Side-chain requirements for a minibinder against a SWIM-type domain-containing protein

A binder at this site must cover exposed β-strands on which nonpolar side chains lie among hydroxyl groups and charges of both signs. The chemical problem is to bury the former without stripping the latter of their polar partners. The target is a SWIM-type domain-containing protein from unclassified Caudoviricetes, and the binder has 83 residues. All structures and outcomes described here are model predictions, and none has been checked by experiment.

Target sequence: MADKTPKIQATLFELTKGKDVLGHATGDKRKVSIVDMTPVINNKTLSVKALAQSTKLYSLTMTIFDVQYSDMQSAEFPLTVSLGDGEYKFAKQIDMRKARAQVRCTCDDFYYTWGYWNKENKTLSGPPMKPYVRKTTNYPERNKEHAPGMCKHLMTLTGRLVQMKILK

Starting binder sequence: GEPISMERIARSDEYVKRQARRLARVFGLSESNALNFLNAVREALRKPDGEIVASDLAGDTWRLTAKQLVAMARRIFERVARA

Structure prediction before any mutation:
Amino acid sequence: MADKTPKIQATLFELTKGKDVLGHATGDKRKVSIVDMTPVINNKTLSVKALAQSTKLYSLTMTIFDVQYSDMQSAEFPLTVSLGDGEYKFAKQIDMRKARAQVRCTCDDFYYTWGYWNKENKTLSGPPMKPYVRKTTNYPERNKEHAPGMCKHLMTLTGRLVQMKILK
Amino acid sequence: GEPISMERIARSDEYVKRQARRLARVFGLSESNALNFLNAVREALRKPDGEIVASDLAGDTWRLTAKQLVAMARRIFERVARA
Repeated sequence: MADKTPKIQATLFELTKGKDVLGHATGDKRKVSIVDMTPVINNKTLSVKALAQSTKLYSLTMTIFDVQYSDMQSAEFPLTVSLGDGEYKFAKQIDMRKARAQVRCTCDDFYYTWGYWNKENKTLSGPPMKPYVRKTTNYPERNKEHAPGMCKHLMTLTGRLVQMKILK
Repeated sequence: GEPISMERIARSDEYVKRQARRLARVFGLSESNALNFLNAVREALRKPDGEIVASDLAGDTWRLTAKQLVAMARRIFERVARA
């Protein structure tokens, strides 16, 4: 019984590093838009696949754990997530200070800064990523804290989910 | 811009090729990624009750129900039509 399979080691809020996700979503200082968002809800998770446009189009994955889904219309905790074929209801908003998450973005910032450290903290969605090995030292090391985190595209997605009242 | 027709995506290879070039131009993507996406949409239209493994428009692969893929395509097509 020496299985060291690790538990997810951060909440979604911790991955934001406490920064203002709504500022990212409003786009005042940012050139990121969420082109599409496809939530997939099951028993205890919400997985969101999204497309984000900045200079290029990037694919985003965010899986949020500890979700309470209701398939019944309820006035007490209605959360509406709109899809092209209908609306979906949740029992209550997801508190990102409590909900564990796994994230991924196909952008270079995620690859160079966050990917490996998300993998080390079990907050990486999808296959493991190898550590980035610097080829020069002409500039400061990225992410000296070796902390898990999110690129601007994932921050924007988080802010959009807050705007939609899915997250609090 | 011109609306993208789901019926023509389902029935016309030439239409799919034209719309792939358009999507590639609008989003700055390879035509191959756009073509793969539209071919997946075509497959979802043919088998609306199943699951499909498909590349999204940015080239990342995931498993979706056919209905989810068609809904995603509609949202993308609406955005393109407004551009």

In the starting complex, binder Phe27, Leu29 and Leu57 lie against target Leu57. Binder Asp60 forms a salt bridge with target Lys49, and binder Arg75 with target Asp36. All mutations are in the binder, and each variant is built from and compared with the incumbent, the best design so far.

1. Aspartate 56 to glutamate appears to improve predicted binding. Asp56, in the first strand, touches target Leu51 and hydrogen-bonds to target Ser59, whereas the longer Glu56 holds no lasting contact. Elsewhere, the backbones of binder Val26 and Phe27 gain hydrogen bonds to target Gln53 and Leu57, respectively, although binder Trp62 and Arg75 lose target Thr38. The benefit may therefore come from a reseating of the binder. This variant becomes the incumbent.

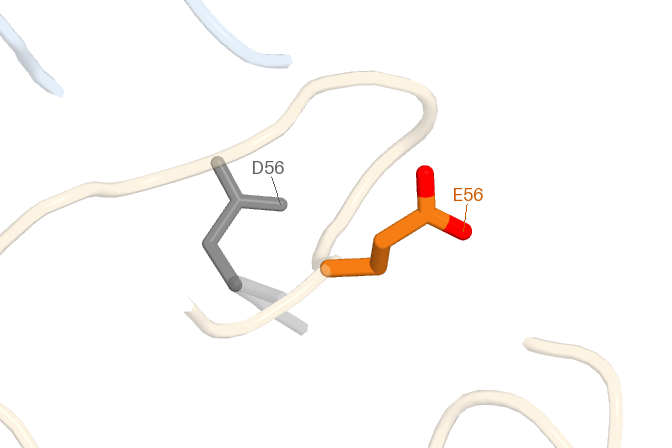
Aspartate 56 to glutamate, with the old binder superposed on the new pose and no target residue near enough to draw; close-ups show old side chains gray, new ones orange and target residues blue. Here and below, any dashes link polar atoms that lie close in one sampled model; the description keeps to bonds found in a majority of the models.

2. Tryptophan 62 to glutamine, leucine 64 to valine, lysine 67 to methionine and arginine 75 to glutamate give a large predicted affinity loss, and the complex cannot be modelled reliably. In the incumbent, Trp62 covers target Lys49, Ala50 and Leu51, while Arg75 pairs with target Asp36. Removing a broad aromatic surface and reversing a paired charge are both plausible causes; the other two positions are peripheral.

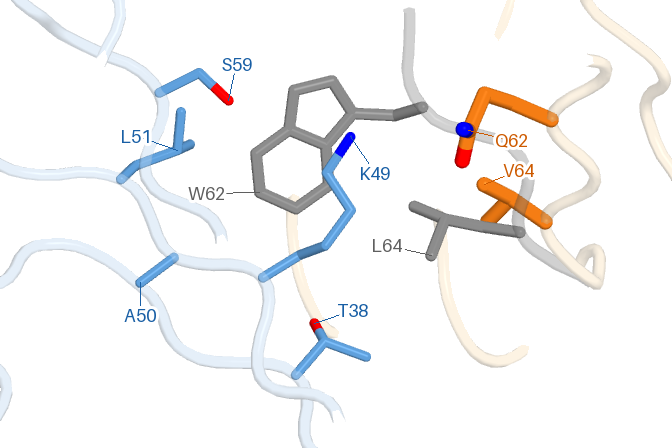
Tryptophan 62 to glutamine and leucine 64 to valine, overlaid on the earlier pose with target Thr38, Lys49, Ala50, Leu51 and Ser59.

3. In the modelled complex, the variant with serine 55 to leucine and leucine 57 to isoleucine is predicted to bind more favorably than the incumbent. Position 55 stays off the target. Ile57 keeps target Leu51 but releases target Leu57. Binder Phe27 trades contact with target Gln53 and a backbone bond for contact with target Val35, while binder Trp62 and Arg75 gain hydrogen bonds to target Ser59 and Thr38, respectively. A β-branched residue may suit this strand, though neither mutation is isolated. Both are carried forward.

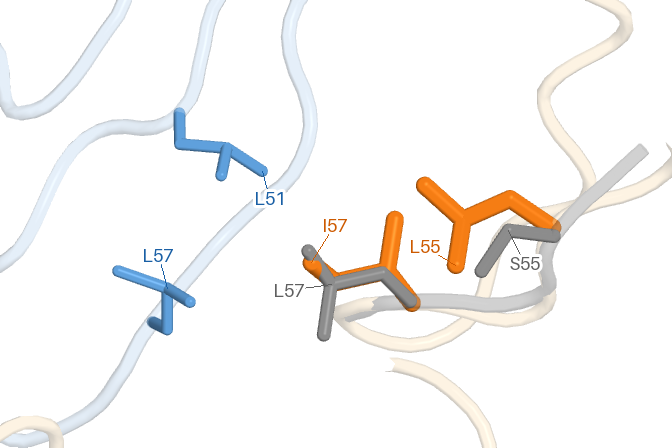
Leucine 57 to isoleucine and serine 55 to leucine, with target Leu51 and Leu57.

4. Relative to the incumbent, phenylalanine 27 to glutamate, leucine 29 to phenylalanine, glutamine 68 to arginine and arginine 75 to leucine make the predicted interaction much weaker, leaving no dependable placement. Phe27 normally covers target Val35 and Leu57, a poor environment for a carboxylate. Arg75 now bridges target Asp36 and Asp85, which leucine cannot do. Either mismatch could account for the result.

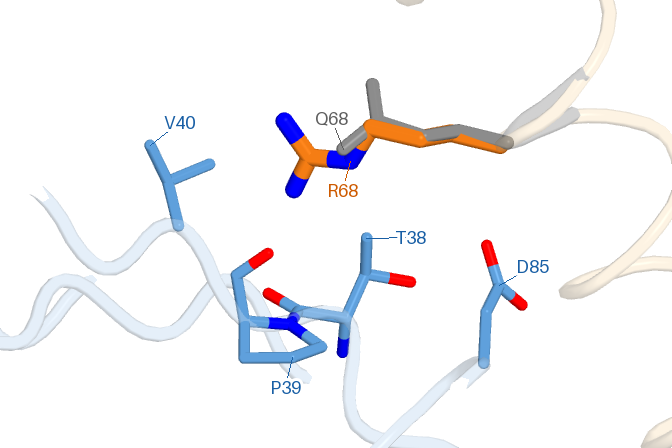
Glutamine 68 to arginine, overlaid on the earlier pose with target Thr38, Pro39, Val40 and Asp85.

5. Against the incumbent, the combination of glycine 28 to glutamate, threonine 61 to leucine, tryptophan 62 to tyrosine and glutamine 68 to glutamate likely loses heavily on predicted binding. Its binding mode is uncertain. Of the replaced residues, only Trp62 is substantially engaged, and tyrosine may cover target Lys49, Ala50 and Leu51 less fully. Glu68 could also be repelled by target Asp85, and loop residue Gly28 may be needed for its flexibility.

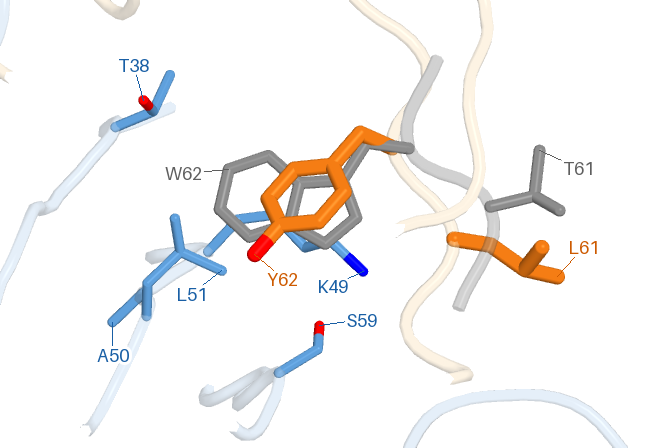
Tryptophan 62 to tyrosine and threonine 61 to leucine, overlaid on the earlier pose with target Thr38, Lys49, Ala50, Leu51 and Ser59.

6. The modelled interface after leucine 29 to valine, alanine 58 to leucine, lysine 67 to arginine and glutamine 68 to aspartate is plausibly far less stable. Ala58 fits against target Leu57, Tyr58 and Ser59, with a backbone hydrogen bond to target Thr106; Leu58 retains only target Leu57. Val29 still reaches that leucine, but binder Ile57 loses target Leu51 and binder Arg75 loses its bond to target Thr38. The bulk at position 58 may push the loop away, although it is not tested alone.

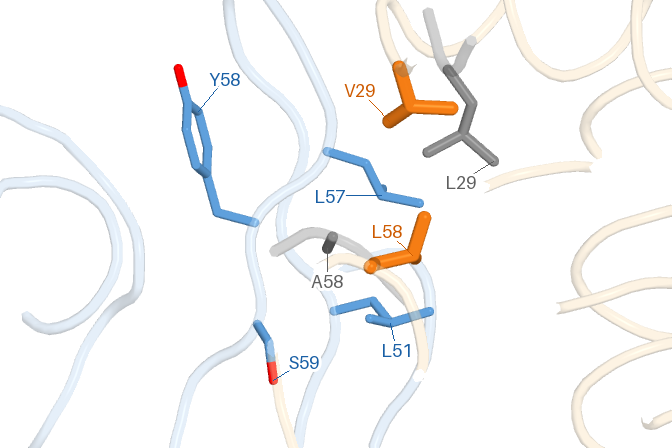
Alanine 58 to leucine and leucine 29 to valine, with target Leu51, Leu57, Tyr58 and Ser59.

7. Aspartate 49 to alanine appears to have essentially no effect on predicted binding. Neither side chain at this loop position engages the target, so removing the charge sacrifices no interaction. A backbone hydrogen bond between binder Phe27 and target Leu57 returns without evident benefit, and the incumbent is retained.

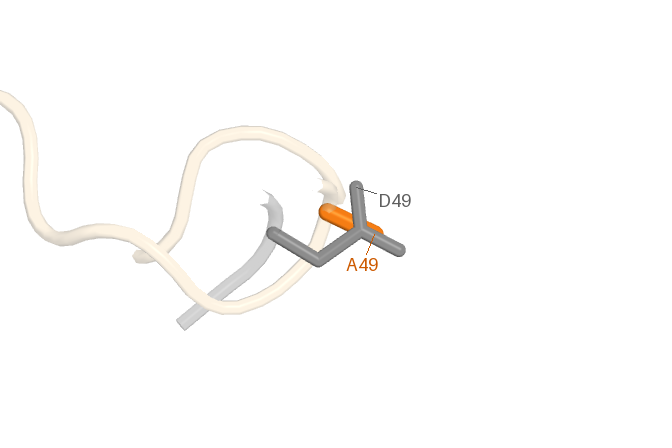
Aspartate 49 to alanine, with no target residue within drawing range.

8. Leucine 29 to tyrosine, glutamine 68 to isoleucine, alanine 71 to valine and arginine 79 to serine produce a large loss of predicted affinity, with no trustworthy model of the complex. Leu29 ordinarily rests on target Leu57, where a phenol ring may not fit. Arg79 lies along target Val35 and hydrogen-bonds to the backbone of target Ile34, contacts that serine is probably too short to preserve.

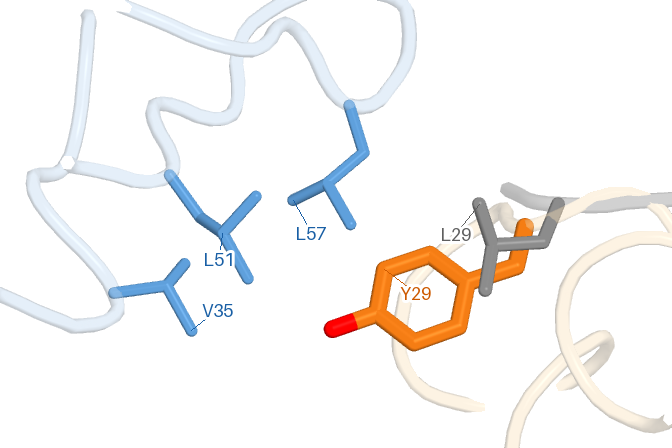
Leucine 29 to tyrosine, overlaid on the earlier pose with target Val35, Leu51 and Leu57.

9. The alanine 71 to lysine variant is computed to bind about as favorably as the incumbent. Ala71, in the fourth helix, only grazes target Asp85. Lys71 rests against it but forms no salt bridge, perhaps because binder Arg75 already serves that carboxylate. The mutation is not kept.

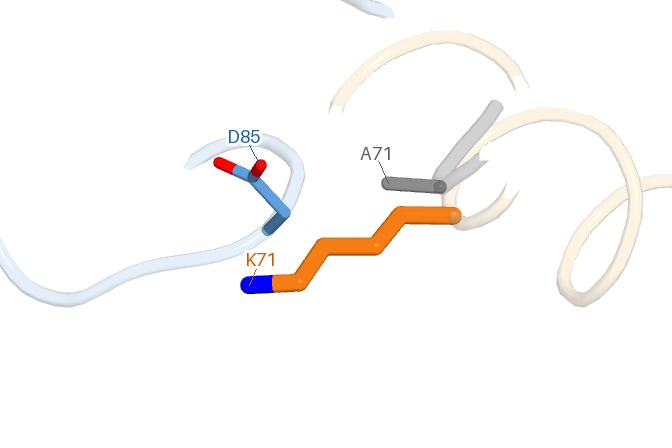
Alanine 71 to lysine, with target Asp85.

10. Together, serine 32 to arginine, alanine 40 to serine, aspartate 60 to glycine and alanine 71 to glycine make the predicted interaction stronger. Positions 32 and 40 lie outside the interface, and 71 remains marginal. Gly60 gives up the aspartate's salt bridge to target Lys49 and hydrogen bond to target Ser59. Meanwhile, the backbones of binder Ile57 and Phe27 gain hydrogen bonds to target Ser59 and Leu57, respectively. Glycine may let the strand settle closer, but credit belongs to the whole set, which defines the new incumbent.

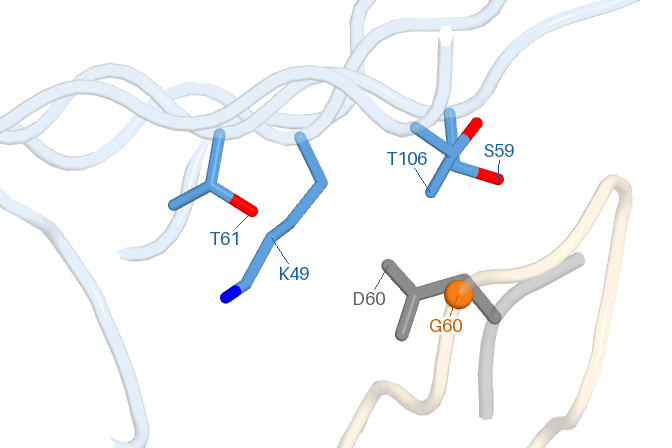
Aspartate 60 to glycine, with target Lys49, Ser59, Thr61 and Thr106.

11. Against the incumbent, isoleucine 9 to valine with lysine 17 to arginine likely ties on predicted binding. These conservative changes fall in the first two helices and contact the target neither before nor after. The backbone of binder Val26 gains a hydrogen bond to target Gln53, but the incumbent stands.

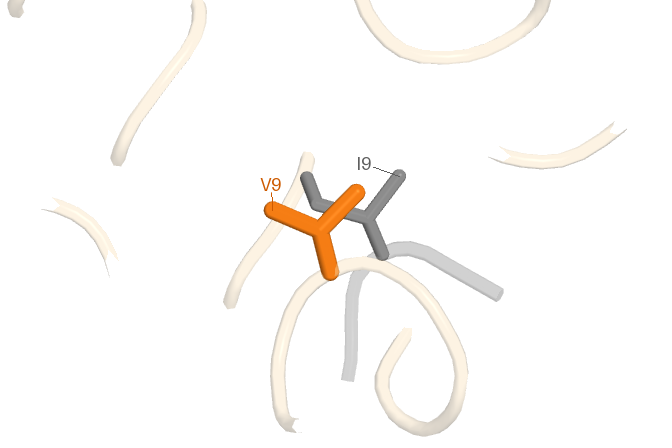
Isoleucine 9 to valine, with no target residue close enough to show.

12. After phenylalanine 27 to histidine, isoleucine 57 to threonine, glycine 60 to serine and leucine 64 to alanine, the modelled interface is plausibly much less stable, and its geometry is unresolved. Phe27 covers target Val35 and Leu57, and Ile57 covers target Leu51. Histidine and threonine roughly preserve their shapes while adding polar atoms, suggesting that this patch needs hydrophobicity as well as fit. The other mutations may contribute.

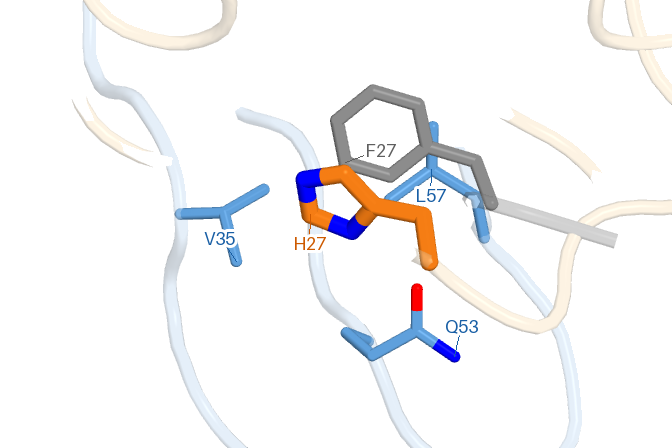
Phenylalanine 27 to histidine, with target Val35, Gln53 and Leu57.

13. Glycine 28 to alanine, leucine 64 to glutamate, glutamine 68 to glutamate and arginine 75 to glutamate appear to impair predicted binding severely, and no credible arrangement emerges. In the incumbent, Gln68 hydrogen-bonds to the backbone of target Pro39, while Arg75 engages target Asp36, Thr38, Gly84 and Asp85. The glutamates remove these donors and concentrate negative charge near the target's aspartates, probably causing repulsion.

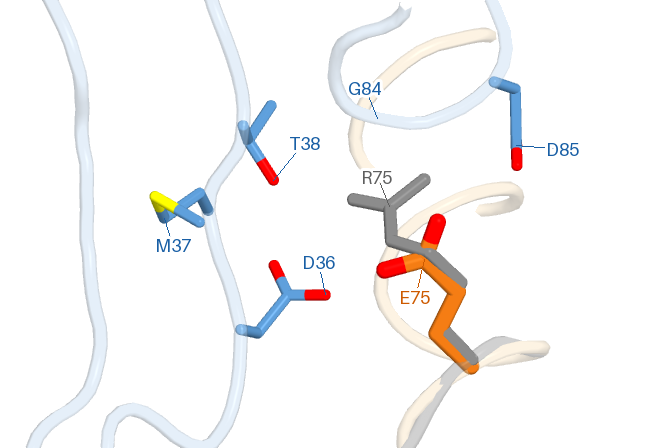
Arginine 75 to glutamate, overlaid on the earlier pose with target Asp36, Met37, Thr38, Gly84 and Asp85.

14. Phenylalanine 27 to tyrosine with arginine 75 to glutamate yields a large predicted affinity loss, again without a reliable complex. Tyrosine keeps the ring that covers target Val35 and Leu57, adding only a hydroxyl. The charge reversal opposite target Asp36 and Asp85 is thus the likelier cause, though a cost from burying that hydroxyl cannot be excluded.

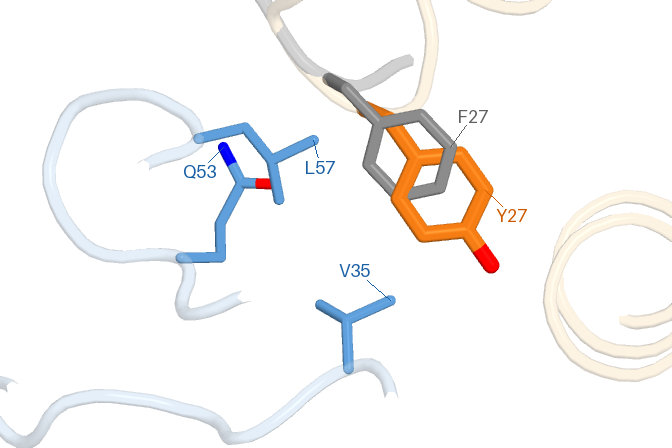
Phenylalanine 27 to tyrosine, overlaid on the earlier pose with target Val35, Gln53 and Leu57.

15. The variant combining leucine 29 to tryptophan, isoleucine 57 to methionine, alanine 58 to valine and arginine 75 to lysine is predicted to bind far less favorably than the incumbent and cannot be positioned with confidence. Trp29 and Val58 may crowd target Leu57, and Val58 could disturb the alanine's backbone bonds to target Ser59 and Thr106. Lysine preserves the charge at 75 but lacks the branched guanidinium that can engage several partners. These effects cannot be separated.

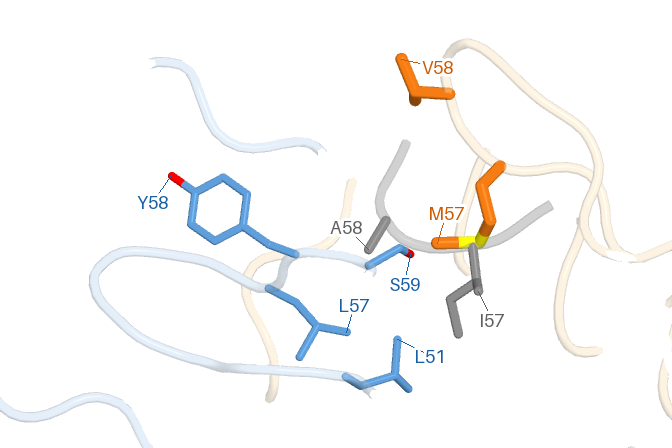
Alanine 58 to valine and isoleucine 57 to methionine, overlaid on the earlier pose with target Leu51, Leu57, Tyr58 and Ser59.

16. Relative to the incumbent, asparagine 33 to glutamine and lysine 67 to arginine make the predicted interaction neither appreciably stronger nor weaker. Both helical positions stay clear of the target, and neither mutation is retained. The result suggests that Arg67 is not responsible for the loss in variant 6.

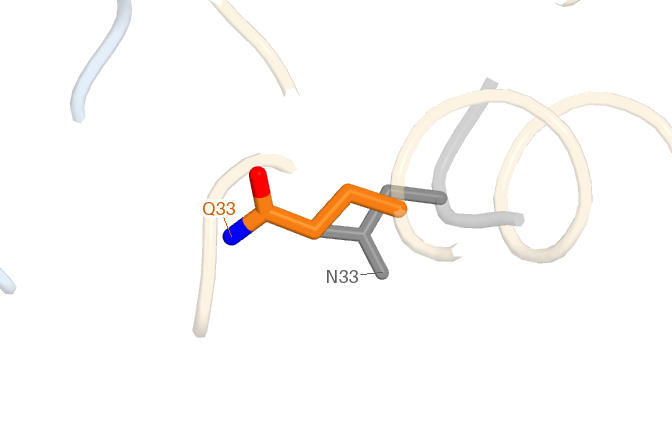
Asparagine 33 to glutamine, with no target residue near enough to include.

17. The modelled interface after lysine 17 to arginine is plausibly as stable as before. The charge is conserved and neither side chain engages the target, in agreement with variant 11. The incumbent is unchanged.

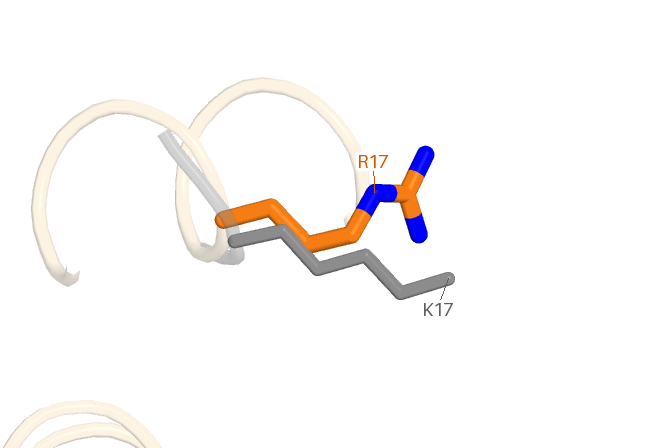
Lysine 17 to arginine, with no target residue in drawing range.

The best design overall is variant 10, which also carries the mutations of variants 1 and 3. It is predicted to bind far better than the starting design, with a confidently modelled interface.

Final binder sequence: GEPISMERIARSDEYVKRQARRLARVFGLSERNALNFLNSVREALRKPDGEIVALEIAGGTWRLTAKQLVGMARRIFERVARA

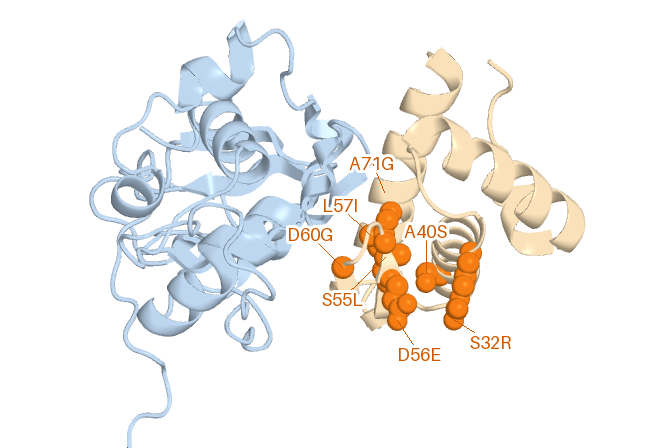
The final complex, with the target pale blue, the binder pale orange and side chains that differ from the start as orange spheres.

The predictions favor nonpolar cover for target Val35, Leu51 and Leu57, supplied by binder Phe27, Leu29, Ile57 and the long side chain of Arg79, with Trp62 spanning target Lys49 to Leu51. They favor small residues at binder positions 58 and 60, where the backbone of residues 57 and 58 approaches target Ser59; the starting salt bridge to target Lys49 appears dispensable. On the acidic side, they favor binder Arg75 between target Asp36 and Asp85, and a neutral donor, Gln68, near target Pro39.

The predictions disfavor polar replacements at binder positions 27 and 57, added bulk at 29 and 58, smaller residues at 62, and acidic residues at 68 and 75. Because every predicted loss involves several mutations, these individual preferences remain inferences.